# Reading a Helical Binder on an ADP-Ribosylglycohydrolase

The target is an ADP-ribosylglycohydrolase family protein from Epsilonproteobacteria, possibly one domain of it. Enzymes of this family remove ADP-ribose from modified molecules.

Target sequence: MEIKNRYKGSMLGLAVGDALGAPVEFTTKDSFEKIEHYRRGGKFNVEIGEYTDDTSLALCLAQSLIDRNGSDQKDQLSKYLKWFEEGYMSANGRSIGCGKVTLRALYRYMSQDCSECGNSRLTKGAGNGSLMRIAPVALFYANDMKLAMKMAKESSLTTHGLPICSDACIYMTGLIVGAIEGKSKDELLSVDYAKTLFDYVENYTFHEEVVALAQGDYKNKSRDEIEAKGYVINTLESALWAFYNTSTFDDGLILVVNLGNDADTVGAVYGQLAGAYYGDDAIAIEYKDGLMKREFIEELAEKLLRGSL

The site is mostly helical and mixed in character. Phe84, Leu103, Tyr107 and Met110 offer greasy or aromatic surface, Glu85 is negative, and Lys100, Arg104 and Arg108 are positive. Loop residues, including Lys43, lie at its margin.

The binder is a 69-residue helical miniprotein.

Starting binder: SRSARFGREIGKEEAERRYEILARHLSQLGASGEENIELLKEIIEDIVHPELKKAFEELLREMKAEARR

A model of the two together, with the target as the first chain:
């Protein structure tokens, strides 16, 4: 498989997961008709193939890495603010779905000109808002795992300062880079690989819940035991659980978004990893053809690849 | 610091624009009125722009008054 297909797969997978899950966000599991195709509606009255903040912010992050030829935290924040104020990188010109932690960070940025606006003293900020957009960092830095992990932490810190959030971003980045390298699913999800990833970050203690997640207990959980909530550990667990329990991009996508709750974000997080793993050709053509801004997303993925070299 | 765009003072028109944008996004949140009030309190604590702070303090008073009806 060409590496380009993995780059496009990760970014398209993120957007497809977001757009498919968006109509059933804020629902309880099994309270809605099973979703297998794009649907209009939900809390934000999305259109067919309309992605939300997950994709919009990922595209902001991708464009920042491309424009700056690397990570620049203030440029990331300035582009997130442009999204927030003007709908920059949105599917159709409207900015929808901004989470509380991101909103607070953008107001700090406006007031204080911070680079790390995610202030770790805020103990209630353990949301998934940095995890959901992280793929561009993994893609841009795929040839240098240590740097990819460092930049993933720095990107999370722009809006999400709690160690549980940034450590989840570091682990997810390691999984995406491993998928780009062509590692098997069994290796990616192994305890040994997690240990290897954590050892890249010298003199650092990972948050205990991230370490515990990486031990793989989700492999033994039933669908009824998985909760697709906005707490960052629940989000990442749901995505890894769906990836583990299926053998195609589409089956895992359908499995994870039908958990309801934070469906668009578990879809986006699943799609980042599974898309890198399976490649863009493995994503059903129906999902790609129906996705708003498909060609632009593909263009940014190719630019991330060129920047990585 | 020459980061004046994000510095200590902004014009009244810019403060009003940012208030309107914030209000639009708060209306989209699925949170209760009480949760939105707490979020706005936390935002205001970090605002150093006098005009923006005033605008958001007024919004907070309006939200508290609405919640008590």
């Amino acid at each position: 498989m060409e590496i380009k297909n993995r780059y496009k797969g990760s970014m398209l997978g993120l957007a497809v997961g977001d757009a498919l899950g968006a109509p059933v966000e804020f629902t309880t599991k099994d309270s809605f008709e099973k979703i297998e195709h794009y649907r209009r509606g939900g809390k934000f009255n999305v259109e067919i193939g309309e992605y939300t903040d997950d994709t919009s912010l990922a595209l902001c992050l991708a464009q920042s890495l491309i424009d700056r030829n690397g990570s620049d935290q203030k440029d990331q924040l300035s582009k997130y603010l442009k999204w927030f104020e003007e709908g920059y990188m949105s599917a159709n010109g409207r900015s929808i779905g901004c989470g509380k932690v991101t909103l607070r960070a953008l107001y700090r940025y406006m007031s204080q000109d911070c680079s790390e606006c995610g202030n770790s003293r805020l103990t209630k900020g353990a949301g998934n808002g940095s995890l959901m957009r992280i793929a561009p960092v993994a893609l841009f830095y795929a040839n240098d795992m240590k740097l990819a992990m460092k930049m993933a932490k720095e990107s999370s810190l722009t809006t999400h300062g709690l160690p549980i959030c940034s450590d989840a971003c570091i682990y997810m980045t390691g999984l995406i880079v491993g998928a780009i390298e062509g590692k098997s699913k069994d290796e990616l999800l192994s305890v040994d690989y997690a240990k290897t990833l954590f050892d890249y970050v010298e003199n650092y203690t990972f948050h205990e819940e991230v370490v515990a997640l990486a031990q793989g207990d989700y492999k033994n959980k039933s669908r009824d035991e998985i909760e697709a909530k906005g707490y960052v550990i629940n989000t990442l667990e749901s995505a890894l659980w769906a990836f583990y329990n299926t053998s195609t991009f589409d089956d895992g996508l359908i499995l994870v978004v039908n958990l309801g709750n934070d469906a668009d974000t578990v879809g986006a997080v699943y799609g980042q990893l599974a898309g890198a793993y399976y490649g863009d050709d493995a994503i059903a053509i129906e999902y790609k053809d129906g996705l708003m801004k498909r060609e632009f997303i593909e263009e940014l993925a190719e630019k991330l690849l060129r920047g990585s070299l | 610091s020459r980061s004046a765009r994000f510095g200590r003072e902004i014009g009244k028109e810019e403060a009003e624009r940012r208030y309107e944008i914030l209000a639009r996004h708060l209306s989209q949140l699925g949170a209760s009125g009480e949760e939105n009030i707490e979020l706005l309190k936390e935002i205001i604590e970090d605002i150093v722009h006098p005009e923006l702070k005033k605008a958001f303090e007024e919004l907070l008073r309006e939200m508290k008054a609405e919640a008590r009806r």

Its helix 2 meets the target's Phe84, Glu85, Leu103 and Tyr107, while helix 3 faces the three positive residues. The structures, and every effect on binding described here, are a prediction model's plausible guesses, not laboratory measurements.

## Helix 2, helix 3 and the loop between them

What happens when the binder takes Leu29Gly in the loop after helix 2, with Glu42Leu and Ile43Phe on helix 3?

The trial ranks far lower than the starting design, which remains the best design so far. Before, Leu29 packs on the target's Lys100 and its backbone hydrogen-bonds to Lys43. Glu42 forms a salt bridge with Arg104, and Ile43 packs on Leu103 and Tyr107. Afterwards the model cannot place the binder with confidence, so the new contacts are unreadable. Losing the negative charge opposite Arg104 may contribute, but three mutations share the result.

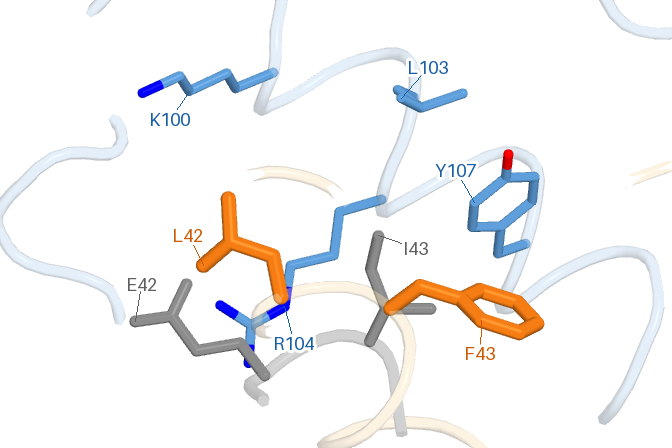
Close-up of Ile43Phe and Glu42Leu, with old side chains gray, new ones orange, and target residues Lys100, Leu103, Arg104 and Tyr107 blue. Each close-up shows one of several predicted models, with close polar atoms joined by dashes; a bond that most other predictions lack is treated as absent in the text.

Would an aromatic ring on helix 2 help, if Arg18Phe is paired with Gly30Asp in the loop?

This trial scores below the best design so far, which stays unchanged. Arg18 packs on the target's Met110; Phe18 packs on Tyr107, Met110 and Ser111, and the backbone hydrogen bond to Tyr107 survives. Gly30 is only marginally near Lys43, and Asp30 finds no lasting contact. Elsewhere, binder His25 gains packing on Leu103 but loses its side-chain hydrogen bond to the backbone of Phe84 and its packing on Ser95. Those losses may matter; the extra aromatic packing certainly does not explain a drop.

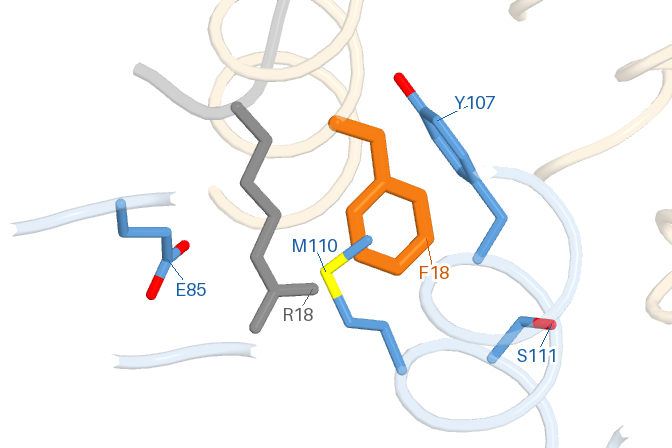
Close-up of Arg18Phe beside target residues Glu85, Tyr107, Met110 and Ser111.

What if the loop residues change by Leu29Met and Ile47Gln?

Predicted affinity increases, and both mutations are carried forward in a new best design so far. Leu29 packed on the target's Lys100; Met29 packs on Gly99, Lys100 and Leu103, though the backbone hydrogen bond to Lys43 is no longer seen. Ile47 had little contact with Ser111, whereas Gln47 hydrogen-bonds to it, and the backbone of neighboring Val48 does too. Leu39 loses its packing on Arg104. A polar side chain plausibly suits Ser111 better than a greasy one, but the two mutations are not separated.

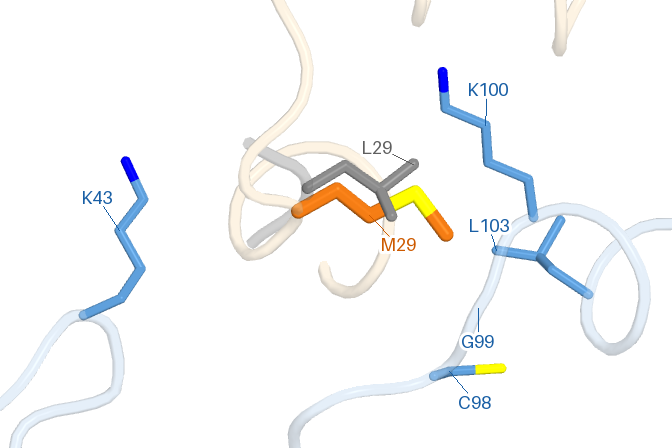
Close-up of Leu29Met with target residues Lys43, Cys98, Gly99, Lys100 and Leu103.

## Helix 1, helix 2 and the Glu85 edge

Can the binder accept Arg5Phe on helix 1 together with Ile21Asn on helix 2?

The pair ranks higher and becomes the best design so far. Arg5 was only loosely near the target's Asp113, and Phe5 makes no lasting contact. Ile21 packed on Phe84 and Glu85; Asn21 packs on Phe84 alone. Asp46 now packs on Arg108, but His25 loses its side-chain hydrogen bond to the backbone of Phe84, Ile43 loses Leu103, and Glu14 sits near like-charged Glu85. These contacts do not explain the gain.

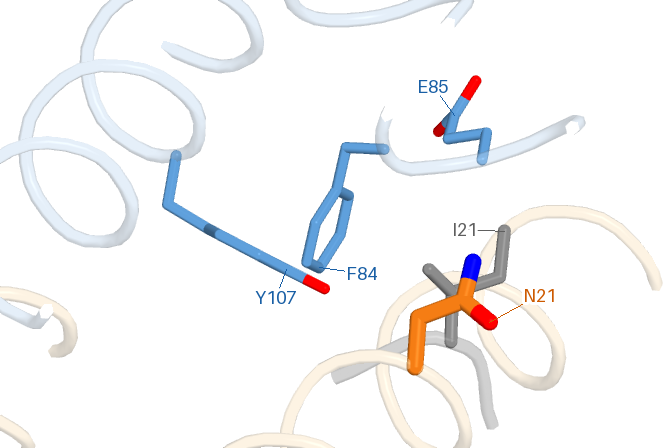
Close-up of Ile21Asn with target residues Phe84, Glu85 and Tyr107.

How does helix 2 fare when Arg17Phe removes a charge and Leu22Ser removes a greasy side chain?

Predicted affinity hardly changes, so the best design so far is kept. Arg17 has a salt bridge with the target's Glu85; Phe17 merely packs there. Leu22 packs on Leu103 and Tyr107, while Ser22 keeps only a hydrogen bond to Tyr107. Arg18 loses its backbone hydrogen bond to Tyr107, and Asn21 its packing on Phe84. At the start of the binder, Arg2 gains a salt bridge with Asp113, and Ser3 packs on Tyr109 and hydrogen-bonds to Asp113 through its backbone. These gains may offset the losses.

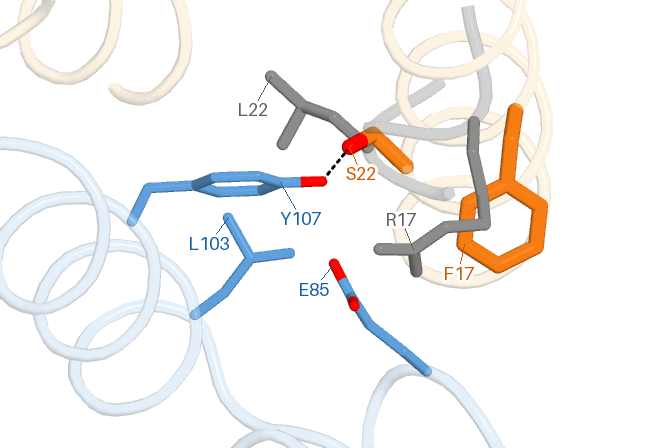
Close-up of Leu22Ser and Arg17Phe with target residues Glu85, Leu103 and Tyr107.

What follows from Leu22Thr on helix 2, combined with Met29Leu and Gln47Lys in the loops?

The trial scores far below the best design so far, which is retained. Thr22 hydrogen-bonds to the target's Tyr107 but loses Leu22's packing on Leu103 and Tyr107. Leu29 reaches Gly99 and Lys100, no longer Leu103, and Lys47 gives up Gln47's hydrogen bond to Ser111. Arg18 gains a salt bridge with Glu85, without rescuing the score. Leu103 loses two greasy partners at once, a possible reason. The blame cannot rest on position 22 alone, since polar Ser22 holds level in other company.

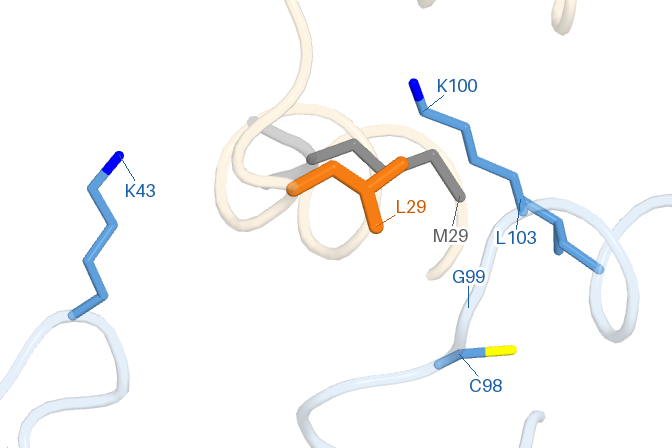
Close-up of Met29Leu with target residues Lys43, Cys98, Gly99, Lys100 and Leu103.

Does it help to remove a like-charge neighbor with Glu14Leu, while Leu39Ile reshapes a side chain on helix 3?

The result is level with the best design so far, which does not change. Glu14 lies close to the target's Glu85; Leu14 touches nothing steadily. Leu39 packs on Lys100 and Arg104, but Ile39 packs only on Lys100. On helix 1, Phe5 gains Leu81, and Phe6 gains Tyr109 and Met110. Relief from repulsion could be balanced by the lost packing on Arg104, though neither effect is isolated.

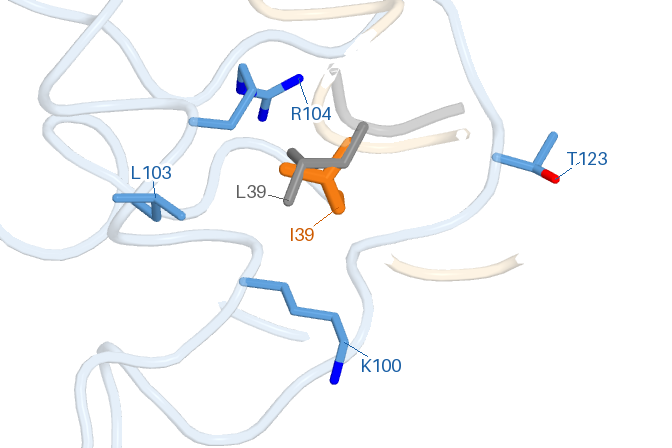
Close-up of Leu39Ile with target residues Lys100, Leu103, Arg104 and Thr123.

## Helix 3 and the target's arginines

Can a neutral side chain replace the acid in Glu42Gln, when Gly30Asn and Val48Lys change the loops as well?

Predicted affinity stays about the same, and the best design so far stands. Glu42 has a salt bridge with the target's Arg104, a hydrogen bond to Ser120 and packing on Leu122; Gln42 keeps only packing and a hydrogen bond at Arg104. Asn30 packs on Phe26 and Lys43. Val48 packs on Ser111, while Lys48 packs on Gln112 and hydrogen-bonds to Ser111 through its backbone. Neutral Gln cannot form a salt bridge, but new contacts elsewhere, including one between Arg18 and Glu85, may compensate.

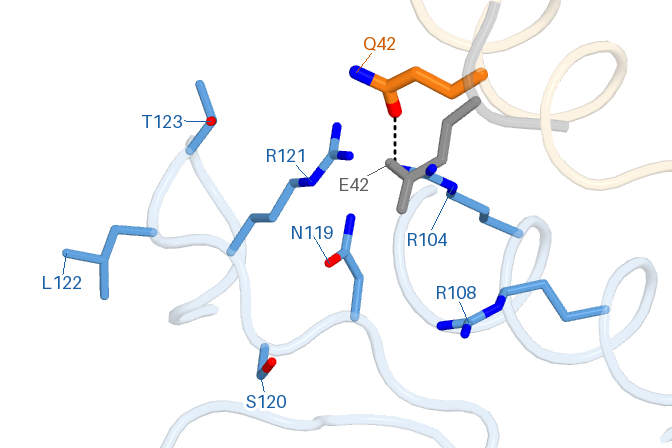
Close-up of Glu42Gln with target residues Arg104, Arg108, Asn119, Ser120, Arg121, Leu122 and Thr123.

Does the length of an acid matter on helix 3, with Glu38Met, Glu45Asp and Asp46Glu made together?

The trial ranks about equal to the best design so far, which is not replaced. Glu38 has only slight contact with the target's Leu122, and Met38 has none; position 45 is out of contact either way. Asp46 packs on Arg108, forms a salt bridge with it and hydrogen-bonds to Gln112 through its backbone. Glu46 retains just the salt bridge. Keeping a negative charge opposite Arg108 may help explain the level result.

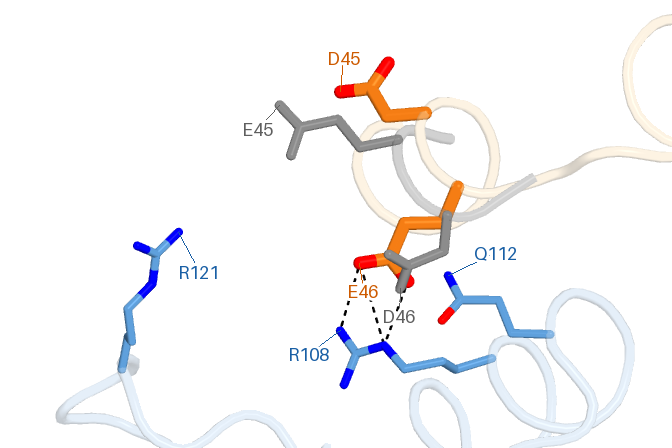
Close-up of Asp46Glu and Glu45Asp with target residues Arg108, Gln112 and Arg121.

What if Arg17Phe returns on helix 2, now with Phe56Asp on helix 4?

There is no clear change in predicted affinity, and the best design so far is kept. Phe17 packs on the target's Glu85 in place of Arg17's salt bridge. Phe56 packs on Tyr107, but Asp56 makes no lasting contact. Meanwhile Arg18 gains a salt bridge with Glu85, Phe5 packs on Tyr109, and Asn21's side chain hydrogen-bonds to the backbone of Phe84. Arg18 may take over the charge pairing that Arg17 gives up.

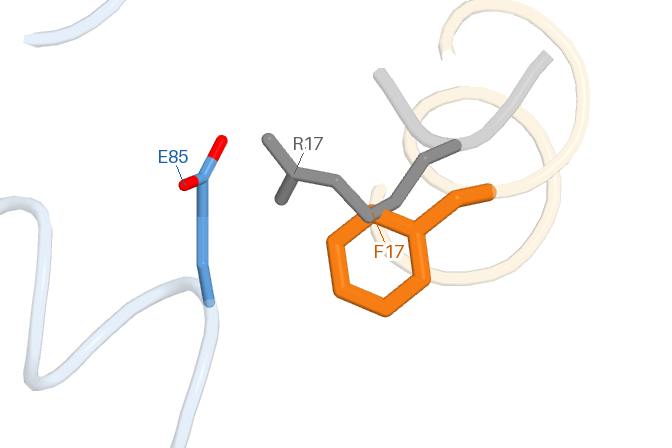
Close-up of Arg17Phe with target residue Glu85.

What does reversing charge do, through Glu35Arg and Glu42Arg, with Leu39Met between them?

This combination is expected to reduce affinity greatly, and the best design so far remains in place. Glu35 has a salt bridge with the target's Lys100; Arg35 hardly meets it. Glu42's salt bridge with Arg104 gives way to Arg42 beside a like charge, and its contacts with Ser120 and Leu122 go. Met39 keeps Lys100 but loses Arg104. Placing positive side chains against a positive surface is a likely cause, though Leu39Met is not tested apart.

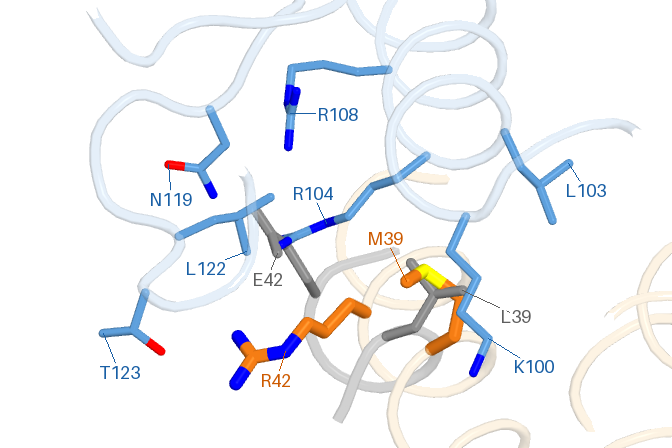
Close-up of Glu42Arg and Leu39Met with target residues Lys100, Leu103, Arg104, Arg108, Asn119, Leu122 and Thr123.

## From the helix 2 core to the loop margins

How do Arg17Tyr and Leu22Glu on helix 2 combine with Asp46Ser on helix 3?

They rank far below the best design so far, which is unchanged. Originally Arg17 pairs with the target's Glu85, Leu22 packs on Leu103 and Tyr107, and Asp46 pairs with Arg108. With the mutations, no trustworthy placement emerges, so no replacement contacts can be described. A charged Glu22 is probably a poor substitute for a greasy side chain against Leu103, but the trial cannot single it out.

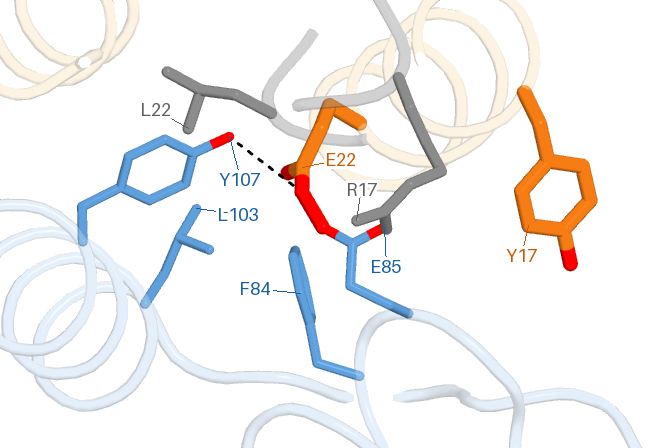
Close-up of Leu22Glu and Arg17Tyr with target residues Phe84, Glu85, Leu103 and Tyr107.

Would Leu39Ile, Glu45Gln and Phe56Ile, a set without new charges, be tolerated?

It scores far below the best design so far, which carries on. Ile39 still packs on the target's Lys100 and Arg104, and position 45 remains out of contact. Ile56 loses Phe56's packing on Tyr107, and Ile43 loses Arg104. His25 even gains side-chain hydrogen bonds to Ser95 and to the backbone of Phe84. The contacts do not explain so large a fall: Asp56 also loses Tyr107, yet holds level in its own trial.

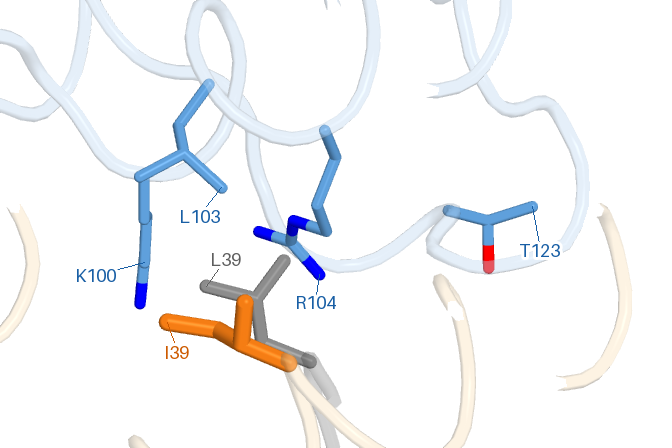
Close-up of Leu39Ile with target residues Lys100, Leu103, Arg104 and Thr123.

What if Gly30Asn and Val48Lys return, this time with His25Glu on helix 2 and Glu42 left intact?

The trial scores above its predecessor and becomes the best design so far, with all three mutations carried forward. His25 packs on the target's Phe84; Glu25 packs on both Phe84 and Leu103. Asn30 packs on Phe26, where Gly30 had only faint contact with Lys43. Lys48 stays at the fringe of Ser111 and Gln112, and Met29 gains Gly99. The larger Asn30 may reach surface that glycine cannot, but the gain belongs to the set.

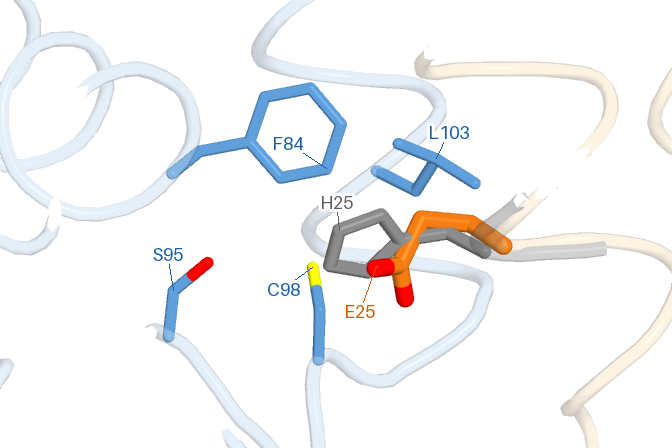
Close-up of His25Glu with target residues Phe84, Ser95, Cys98 and Leu103.

## Helix 1 and the supporting positions

Can helix 1 take a proline, Ala4Pro, alongside Glu45Ala on helix 3?

Predicted affinity decreases, and the best design so far is retained. Ala4 has no steady contact, while Pro4 packs on the target's Leu81; position 45 touches nothing before or after. Side chains of Ser1 and Ser3 gain hydrogen bonds to the target's backbone, but Arg18 loses its backbone bond to Tyr107 and Asn21 its packing on Phe84. Proline restricts the backbone, which may disturb helix 1 despite the added contacts.

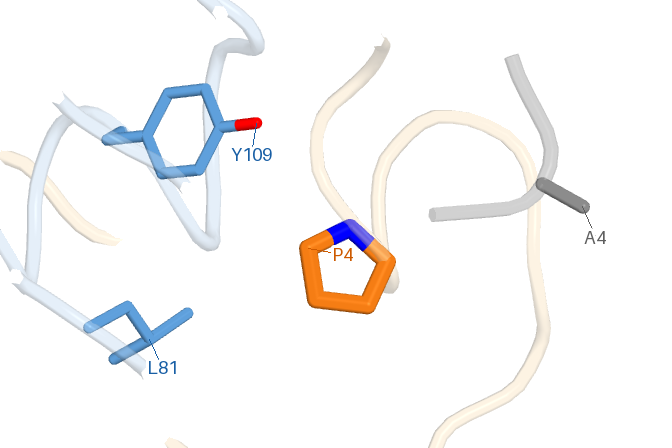
Close-up of Ala4Pro, with the old binder laid onto the new pose, and target residues Leu81 and Tyr109.

Do Lys12Pro on helix 2 and Met63Leu on helix 4 matter, when neither residue touches the target?

The change is negligible, and the best design so far stays. Neither position gains a contact, although Glu42 loses its hydrogen bond to the target's Ser120 and its packing on Leu122. Distance from the interface probably limits the effect.

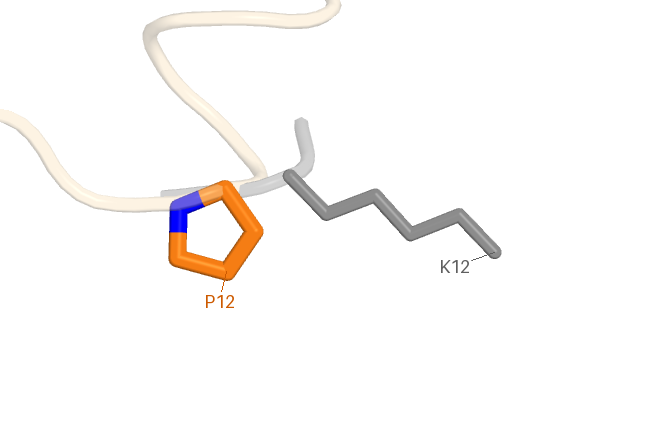
Close-up of Lys12Pro, where no target residue is close enough to be drawn.

What happens with two prolines on helix 1, Ser3Pro and Ala4Pro, plus Glu42Gln on helix 3?

The trial ranks lower, leaving the best design so far in place. Pro3 makes no steady contact and Pro4 packs on the target's Asp113. Glu42 has salt bridges with Arg104 and Arg108 and further contacts with Ser120, Arg121 and Leu122; Gln42 keeps only Arg104. Arg2 and Arg18 gain salt bridges with Glu86 and Glu85. Losing Glu42's charge may contribute, although Gln42 holds level in another setting.

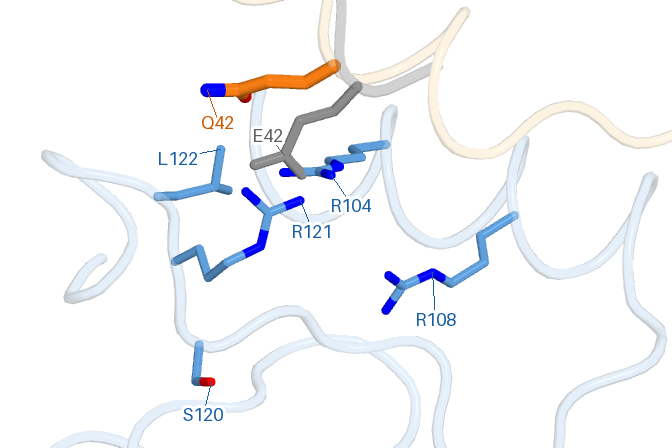
Close-up of Glu42Gln with target residues Arg104, Arg108, Ser120, Arg121 and Leu122.

## What this target wants from a binder

The best design overall is the one that gained His25Glu, Gly30Asn and Val48Lys, on top of Leu29Met, Ile47Gln, Arg5Phe and Ile21Asn. It ranks far above the start.

Best binder: SRSAFFGREIGKEEAERRYENLARELSQMNASGEENIELLKEIIEDQKHPELKKAFEELLREMKAEARR

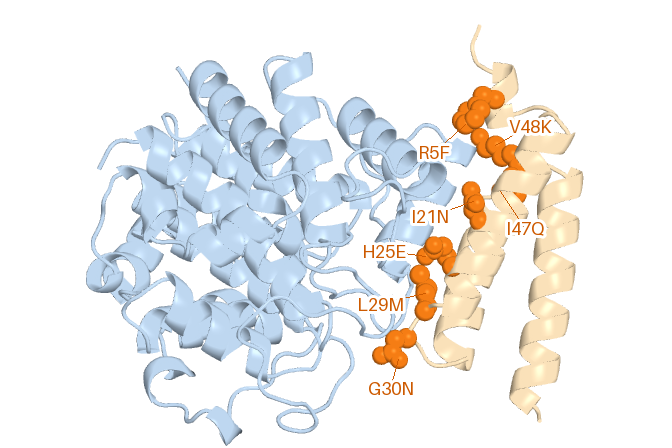
The whole final complex, target pale blue and binder pale orange, with side chains that differ from the start as orange spheres.

The predictions favor negative side chains on helix 3 facing the target's arginines. Glu42 is the broadest contact: Leu42 and Arg42 appear in trials that fall far, and Gln42 in one level and one worse. Asp46 serves Arg108, and Glu46 is tolerated in its combination. Avoid positive charge here.

Helix 2 favors greasy Leu22 against Leu103 and Tyr107, though Ser22 once holds level. Arg17 suits Glu85, yet Phe17 is level twice, so that salt bridge looks helpful rather than essential. Arg18 is better kept than changed to Phe in the one pairing tried. Asn21 and Glu25 arrive with gains, but neither is proven alone.

In the loops, Met29 for Gly99, Lys100 and Leu103, and Gln47 for Ser111, are sensible choices, as is Asn30 near Phe26. Leu39 is the safer choice beside Lys100 and Arg104; Ile39 gives mixed results. Phe56 packs on Tyr107, but its importance remains unsettled. Proline at position 4 is best avoided: both trials containing it score lower, always with other mutations present.